The target was a Dabb family protein from a Bacteroidota bacterium: MVKHVVCWQLKPDFSPVEKQEKLQLMSKALLDLKGKIPVIRAIEVGINDSAIDPNNFDICLIVTFDSAEDLQLYQQHPEHLLVKDLVKALAYSRACVDYNF

The starting design was an 89-residue minibinder: RSLREEREERFLAAMRFLLSFLGAAAALRVFERLIRRSGLSPRTARRLRRRARRLAREDPGSGFASESVIAAVFVDPFVESDREFAREV

Folding the sequences together gives this model.
């Protein structure tokens, strides 16, 4: 099985209220993919708690697939591409780890 | 599927995406902005508008976010993504 782990940092020009709103939009768009992309076995989204450390990345996605081939199908899926468009408007930094387990 | 059919399906996926955030009327208004900025033929634009109206009749939408917020973050990235797609031969 494969874990696809992605963290993003949102653009710094959002006010705190705007940032929280954008994080909620992004979280909903990502979580909604579970019902739209059949190869997703599990999906989780976490938003950084600034009370713990405000300097961390802002939001994290964890997705489970049966295989690296299914991860490729996910990445090319039309529904994922729409979420990628949204993320482009919101984020400026991305880190990713893919691993077998 | 042909590249033209795939492009049209991407627009309809965008309409379903908009309905997940907006009420049906607001989703149609944002979708119209996608159509007007995408350089579609008049025939293709009319077909997509018709199909989008059918989706809006079948799905009342959600009201999760305001129209202005969704338009501000989605319209330009989608239009740019569509331009990149349309340049493929």
């Amino acid at each position: 099985m494969v874990k696809h782990v992605v963290c993003w940092q949102l653009k710094p020009d959002f006010s705190p209220v705007e940032k929280q709103e954008k994080l909620q939009l992004m979280s909903k768009a990502l979580l909604d993919l579970k019902g739209k992309i059949p190869v997703i076995r599990a999906i989780e989204v976490g938003i950084n708690d600034s009370a713990i450390d405000p300097n961390n990345f802002d939001i994290c996605l964890i997705v489970t697939f049966d295989s690296a081939e299914d991860l490729q199908l996910y990445q090319q899926h039309p529904e994922h591409l729409l979420v990628k468009d949204l993320v482009k408007a919101l984020a400026y930094s991305r880190a990713c780890v893919d691993y077998n387990f | 599927r042909s590249l033209r059919e795939e492009r049209e399906e991407r627009f309809l996926a965008a309409m379903r995406f908009l309905l997940s955030f907006l009420g049906a009327a607001a989703a149609l208004r944002v979708f119209e902005r996608l159509i007007r900025r995408s350089g579609l033929s008049p025939r293709t634009a009319r077909r997509l508008r018709r199909r989008a109206r059918r989706l809006a009749r079948e799905d009342p939408g959600s009201g999760f976010a305001s129209e202005s917020v969704i338009a501000a973050v989605f319209v330009d990235p989608f239009v740019e993504s569509d331009r990149e797609f349309a340049r493929e031969v």

The site lay on the target's helices, where the nonpolar L25, A29, L82, L86, A89 and L90 were accompanied by the charged E21, K22, K28 and D85. From the binder's helix 1, F17 rested on target L82 and L86, and F21 on target L25, K28 and A29. The binder also brought F64 from a loop, and V69, I70, V73, F74, P77 and F78 from helix 4.

None of these binders was made or tested; all structures and binding effects are predictions. Each candidate was built on, and compared with, the best design so far, called the template.

With R10Y/S20G applied, predicted binding was greatly reduced. In helix 1, R10 had only grazed target L81 and L82, while the backbone of S20 had hydrogen-bonded to target K28. The candidate could not be placed reliably on the target, so there were no new contacts to show which mutation mattered.

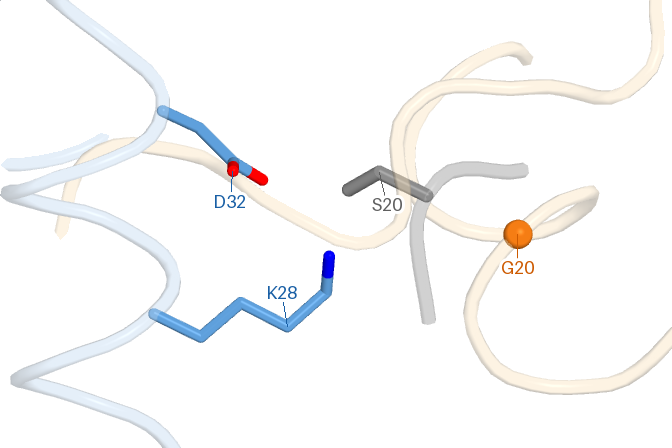
S20G overlaid on the template's pose, with the old side chain in gray, the new residue in orange, and target K28 and D32 in blue. Each close-up shows one of several predicted models, with close polar atoms joined by dashes; a bond that most other predictions lack is treated as absent in the text.

The binding outlook for F17M was likely negative. The binder's phenylalanine had touched target L82 and L86, whereas methionine touched L82 and V83. Elsewhere, binder A13 and S81 picked up contacts, but V69 lost target E21 and F74 lost target L82. In this setting, trading a rigid ring for a flexible chain may have unsettled the packing of helix 4.

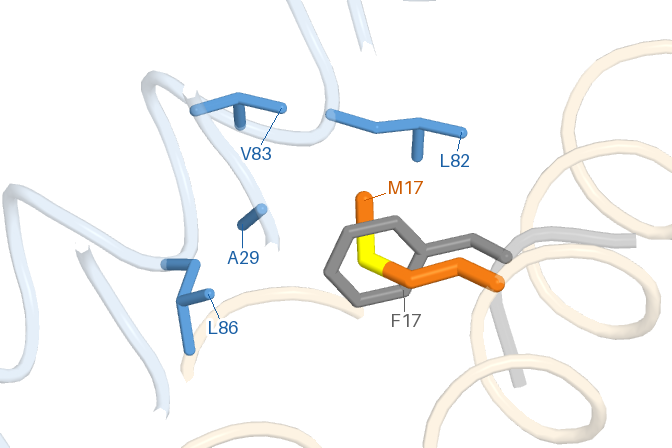
F17M beside target A29, L82, V83 and L86.

Computed affinity following S20Y/F74G/S81A turned out far lower, and no dependable bound structure emerged. The mutations added bulk where the binder's backbone had met target K28, removed a ring from target L82, and took away a hydroxyl near target D85. Crowding, lost packing and a helix loosened by glycine were all plausible causes.

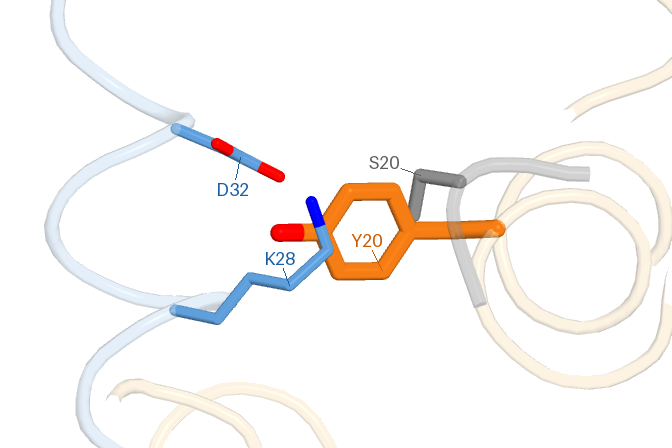
S20Y overlaid on the template's pose, near target K28 and D32.

In the P77N/R83E/E84D variant, the binder's modelled hold on the target was weaker. P77 had leaned on target D85 and A89, and the more polar asparagine kept only A89. Binder positions 83 and 84 made no lasting contact before or after, though the added net negative charge could also have counted near target D85.

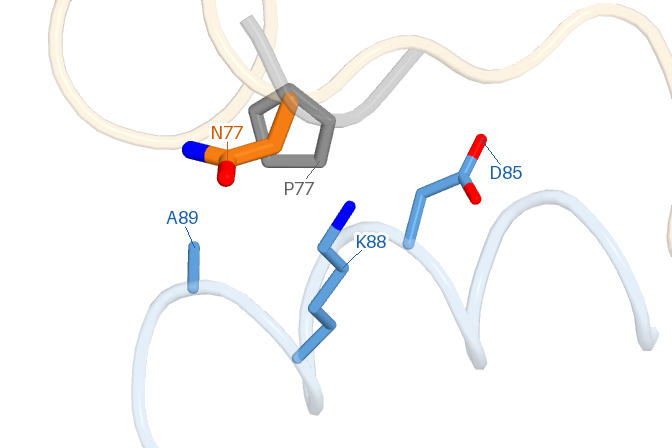
P77N with target D85, K88 and A89.

With E6L/P77M, the binder was predicted to bind less tightly. Position 6 in helix 1 had no steady contact as either residue. M77 kept proline's contacts with target D85 and A89 and added L86, while binder S81 gained a hydrogen bond to target D85. These contacts did not explain the decline.

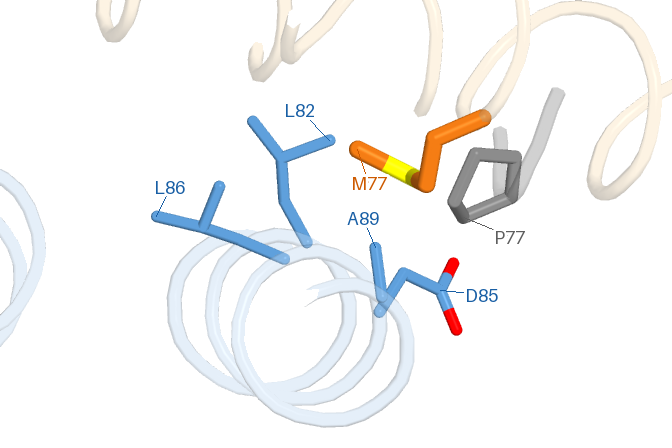
P77M with target L82, D85, L86 and A89.

With P77M applied alone, predicted binding was also reduced. Here methionine lay against target D85 and L86 instead of D85 and A89. Binder S81 again hydrogen-bonded to target D85, but binder V73 lost target L86, suggesting that the longer side chain partly displaced a neighbour.

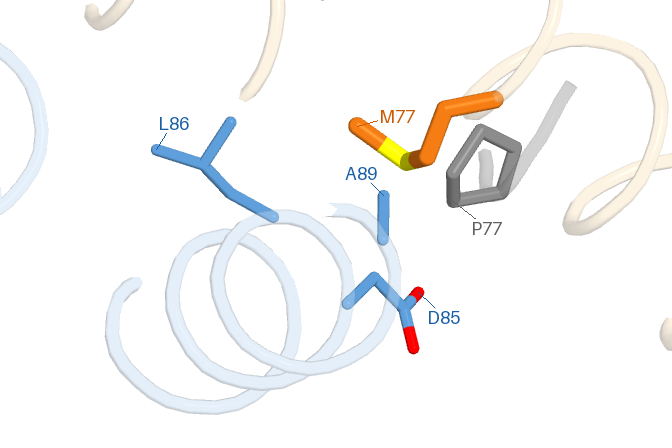
P77M beside target D85, L86 and A89.

For L3A/S20G/V73L, the computed binding outlook was strongly negative. In the template, L3 had made no steady contact, S20 had bonded to target K28, and V73 had nestled among target K22, L86 and L90. Leucine might have fitted that spot poorly, but with simultaneous mutations and no trustworthy placement, the cause stayed open.

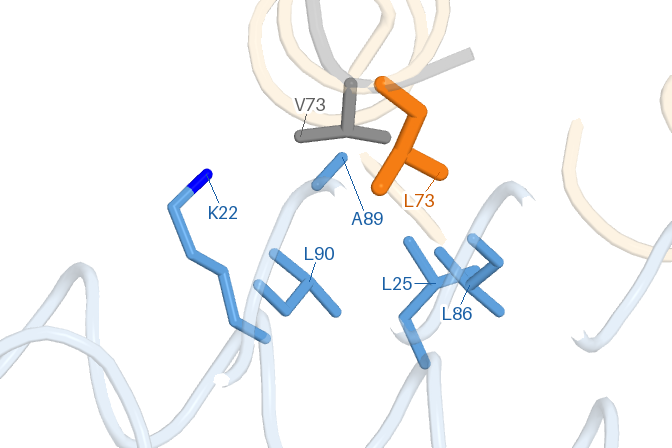
V73L among target K22, L25, L86, A89 and L90.

Predicted affinity following E6L/R10Y/P77M turned out higher. Where R10 had merely brushed target L81 and L82, Y10 packed against both and hydrogen-bonded to target D85. Tyrosine suits such a border, offering a ring to the leucines and a hydroxyl to the carboxylate. Binder L6 just reached target P78, and M77 added target L86 to proline's contacts. Binder E9 settled on target P78 and A13 on target E79 and L82, although binder F64 and V73 gave up some packing.

This candidate differed from E6L/P77M only by R10Y, so the tyrosine made the difference here. Its earlier showing alongside S20G suggested that the benefit depended on the surrounding sequence. All three mutations passed into the new template.

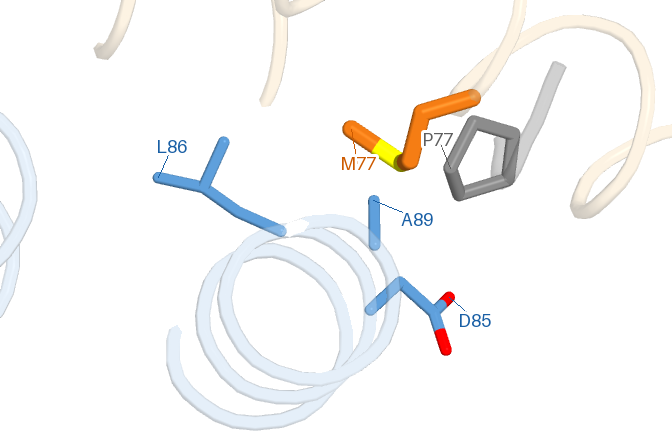
P77M, as part of E6L/R10Y/P77M, with target D85, L86 and A89.

In the F17W variant, the binder's predicted hold was much weaker. F17 had sat on target L82 and L86, and with tryptophan no convincing complex formed. The larger double ring was probably too much for the space between helix 1 and the target.

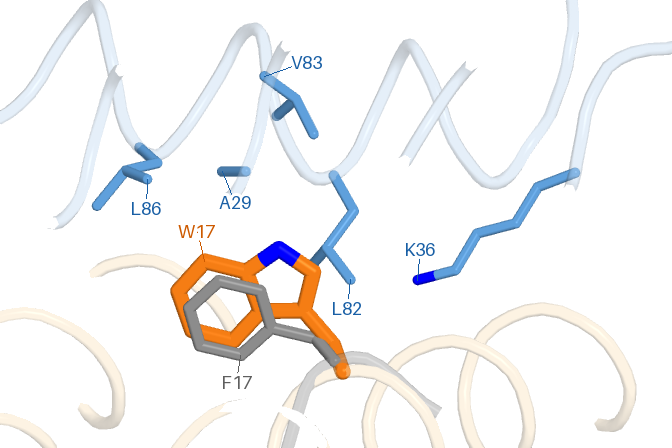
F17W with target A29, K36, L82, V83 and L86.

With F21Y/F74L, the binder was expected to bind far less tightly, and its position on the target became uncertain. F21 had covered target L25, K28 and A29, and F74 had met target L82. Burying a hydroxyl at the first position or shortening the reach of the second could have been costly, but the two effects were not separated.

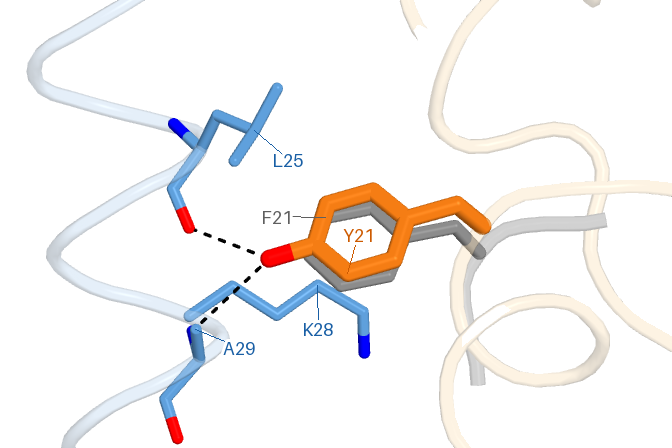
F21Y beside target L25, K28 and A29.

With V73M applied, modelled binding was enhanced. In the template, this helix 4 valine had touched target K22 and L25. Methionine spanned target L25 and L86, and binder F64 regained target L25. A long, unbranched side chain seemed well suited to bridging leucines from the two stretches of the site. V73M was carried forward.

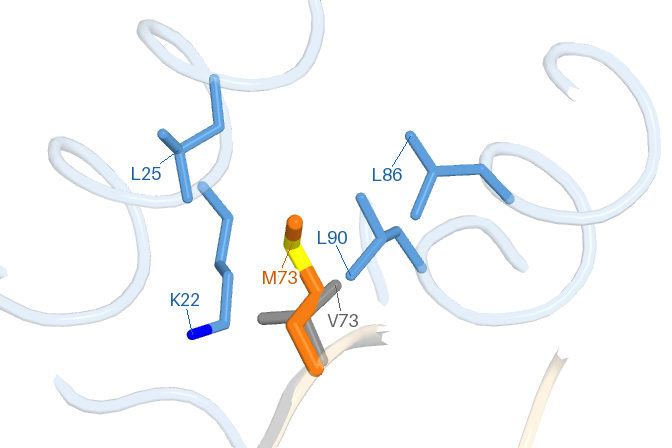
V73M among target K22, L25, L86 and L90.

The binding outlook for R1Y was likely neutral. At the binder's N-terminus, arginine had skimmed target P78 and tyrosine rested on it more fully. Binder F17 also gained target A29, and I70 gained target L25. The extra packing brought no clear predicted benefit, perhaps because a ring on a mobile chain end adds little, and the template stayed as it was.

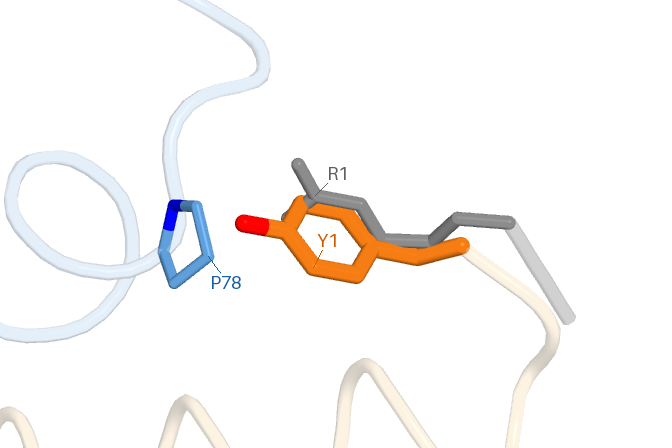
R1Y next to target P78.

Computed affinity following R1S/I70R/F78I turned out much lower. Binder I70 had lightly touched target L25, and arginine there put a positive charge close to target K22. S1 made no steady contact, while I78 still met target L82. Binder F17 and M73 gained packing, but F21 lost target K28 and A29, and F64 lost target L25. Charge repulsion was a reasonable suspect, though I70R was never tried alone.

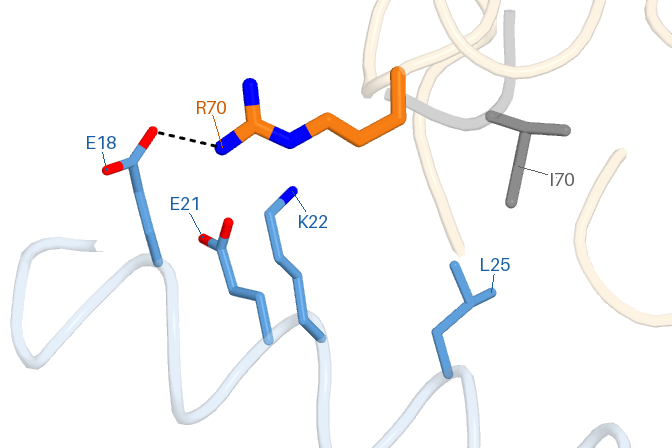
I70R with target E18, E21, K22 and L25.

In the F21D variant, the predicted hold on the target was far weaker, with no reliable bound arrangement. The binder's ring had lain across target L25, K28 and A29. Aspartate might seem a partner for that lysine, but a short, charged side chain probably could not replace the broad nonpolar cover.

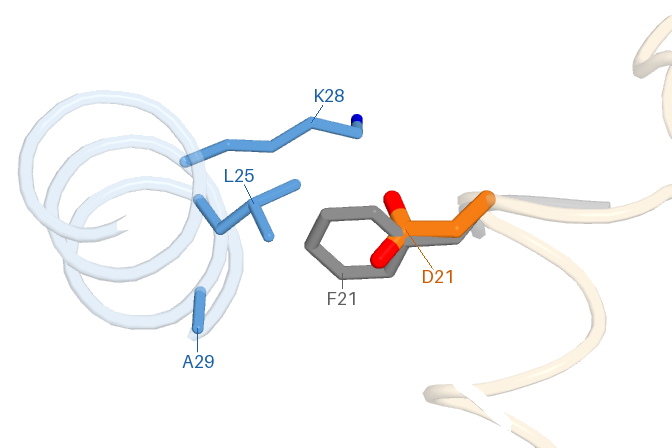
F21D overlaid on the template's pose, with target L25, K28 and A29.

With F17M/S20G, the binder was predicted to bind more tightly. M17 kept the ring's contacts with target L82 and L86 and added V83. G20 preserved the hydrogen bond to target K28, which needed only the backbone. Binder F64, V69 and I70 gained target Q24, E21 and L25 respectively, while A14 lost target L82 and F21 lost target A29.

Both mutations had appeared in poorer candidates built on the starting design. Removing the serine side chain may have let helix 1 settle differently around methionine, or the mutations adopted since may have changed the fit. Neither could be credited alone, and both joined the template.

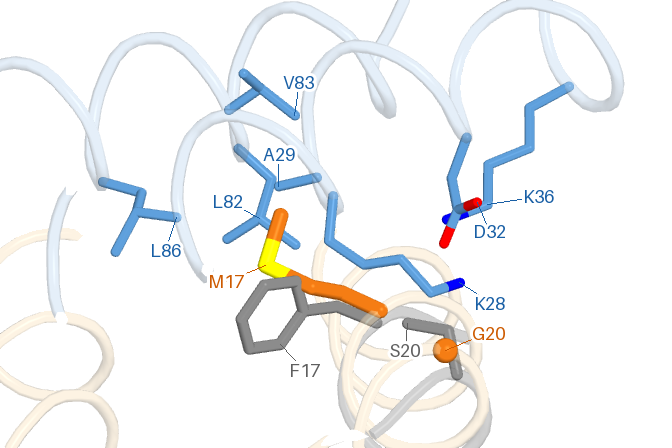
F17M/S20G with target K28, A29, D32, K36, L82, V83 and L86.

With M17F/M77Q applied, predicted binding was sharply reduced. The restored F17 kept target L82 and L86 but lost V83. Q77 met target D85 and K88, abandoning the L86 and A89 that methionine had covered. Binder S81 also lost target D85, although A14, F21 and M73 gained packing. Polar glutamine probably suited this nonpolar patch poorly, but the reversal at position 17 may have shared the blame.

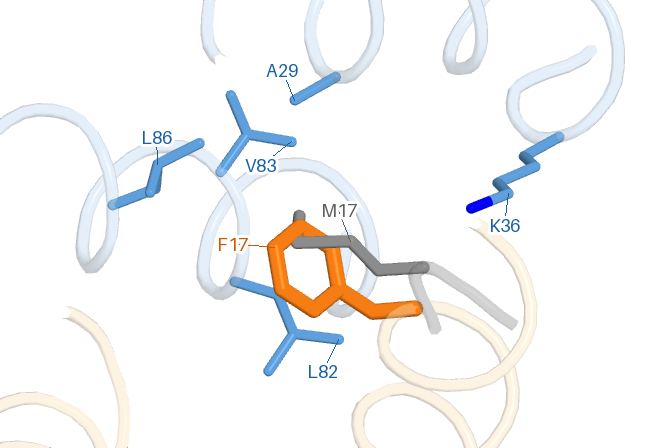
M17F beside target A29, K36, L82, V83 and L86.

The best design overall carried E6L/R10Y/F17M/S20G/V73M/P77M and was predicted to bind far better than the start, with a confidently modelled interface: RSLRELREEYFLAAMRMLLGFLGAAAALRVFERLIRRSGLSPRTARRLRRRARRLAREDPGSGFASESVIAAMFVDMFVESDREFAREV

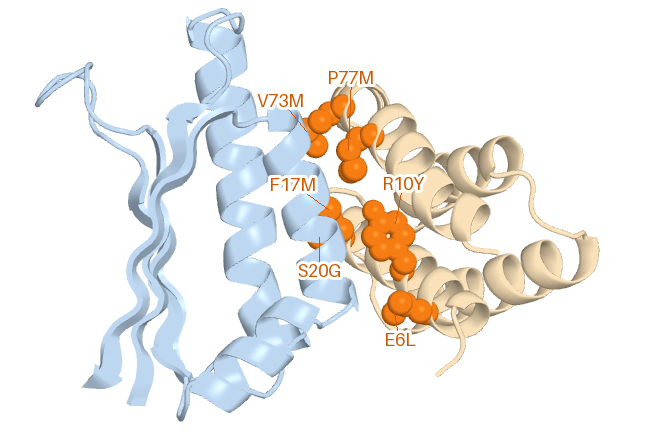
The final complex, with the target in pale blue, the binder in pale orange, and side chains that differ from the start as orange spheres.

For this target, the predictions favored broad nonpolar cover of L25, L82 and L86, with polar partners at the edges. On the binder's helix 1, that meant tyrosine at 10 to pack on target L81 and L82 and bond to D85, and phenylalanine at 21 over target L25 and K28. Methionine at 17 reached target L82, V83 and L86 when paired with glycine at 20, whose backbone bonded to target K28. Binder R16 added a salt bridge to target E79.

On helix 4, they favored flexible nonpolar reach: methionine at 73 across target K22, L25 and L86 and, in company with binder L6 and Y10, methionine at 77 along target D85, L86 and A89. Binder F74 and F78 stayed on target L82, and I70 and the loop's F64 on target L25.

The predictions disfavored tryptophan at binder position 17 and aspartate at 21. Less certainly, because other mutations came along, they argued against a bulky residue at 20, a positive charge at 70, loss of the ring at 74 and a polar amide at 77. They also rewarded combinations over extra contacts alone: F17M and P77M each lowered predicted binding by itself, yet both belonged to the best design.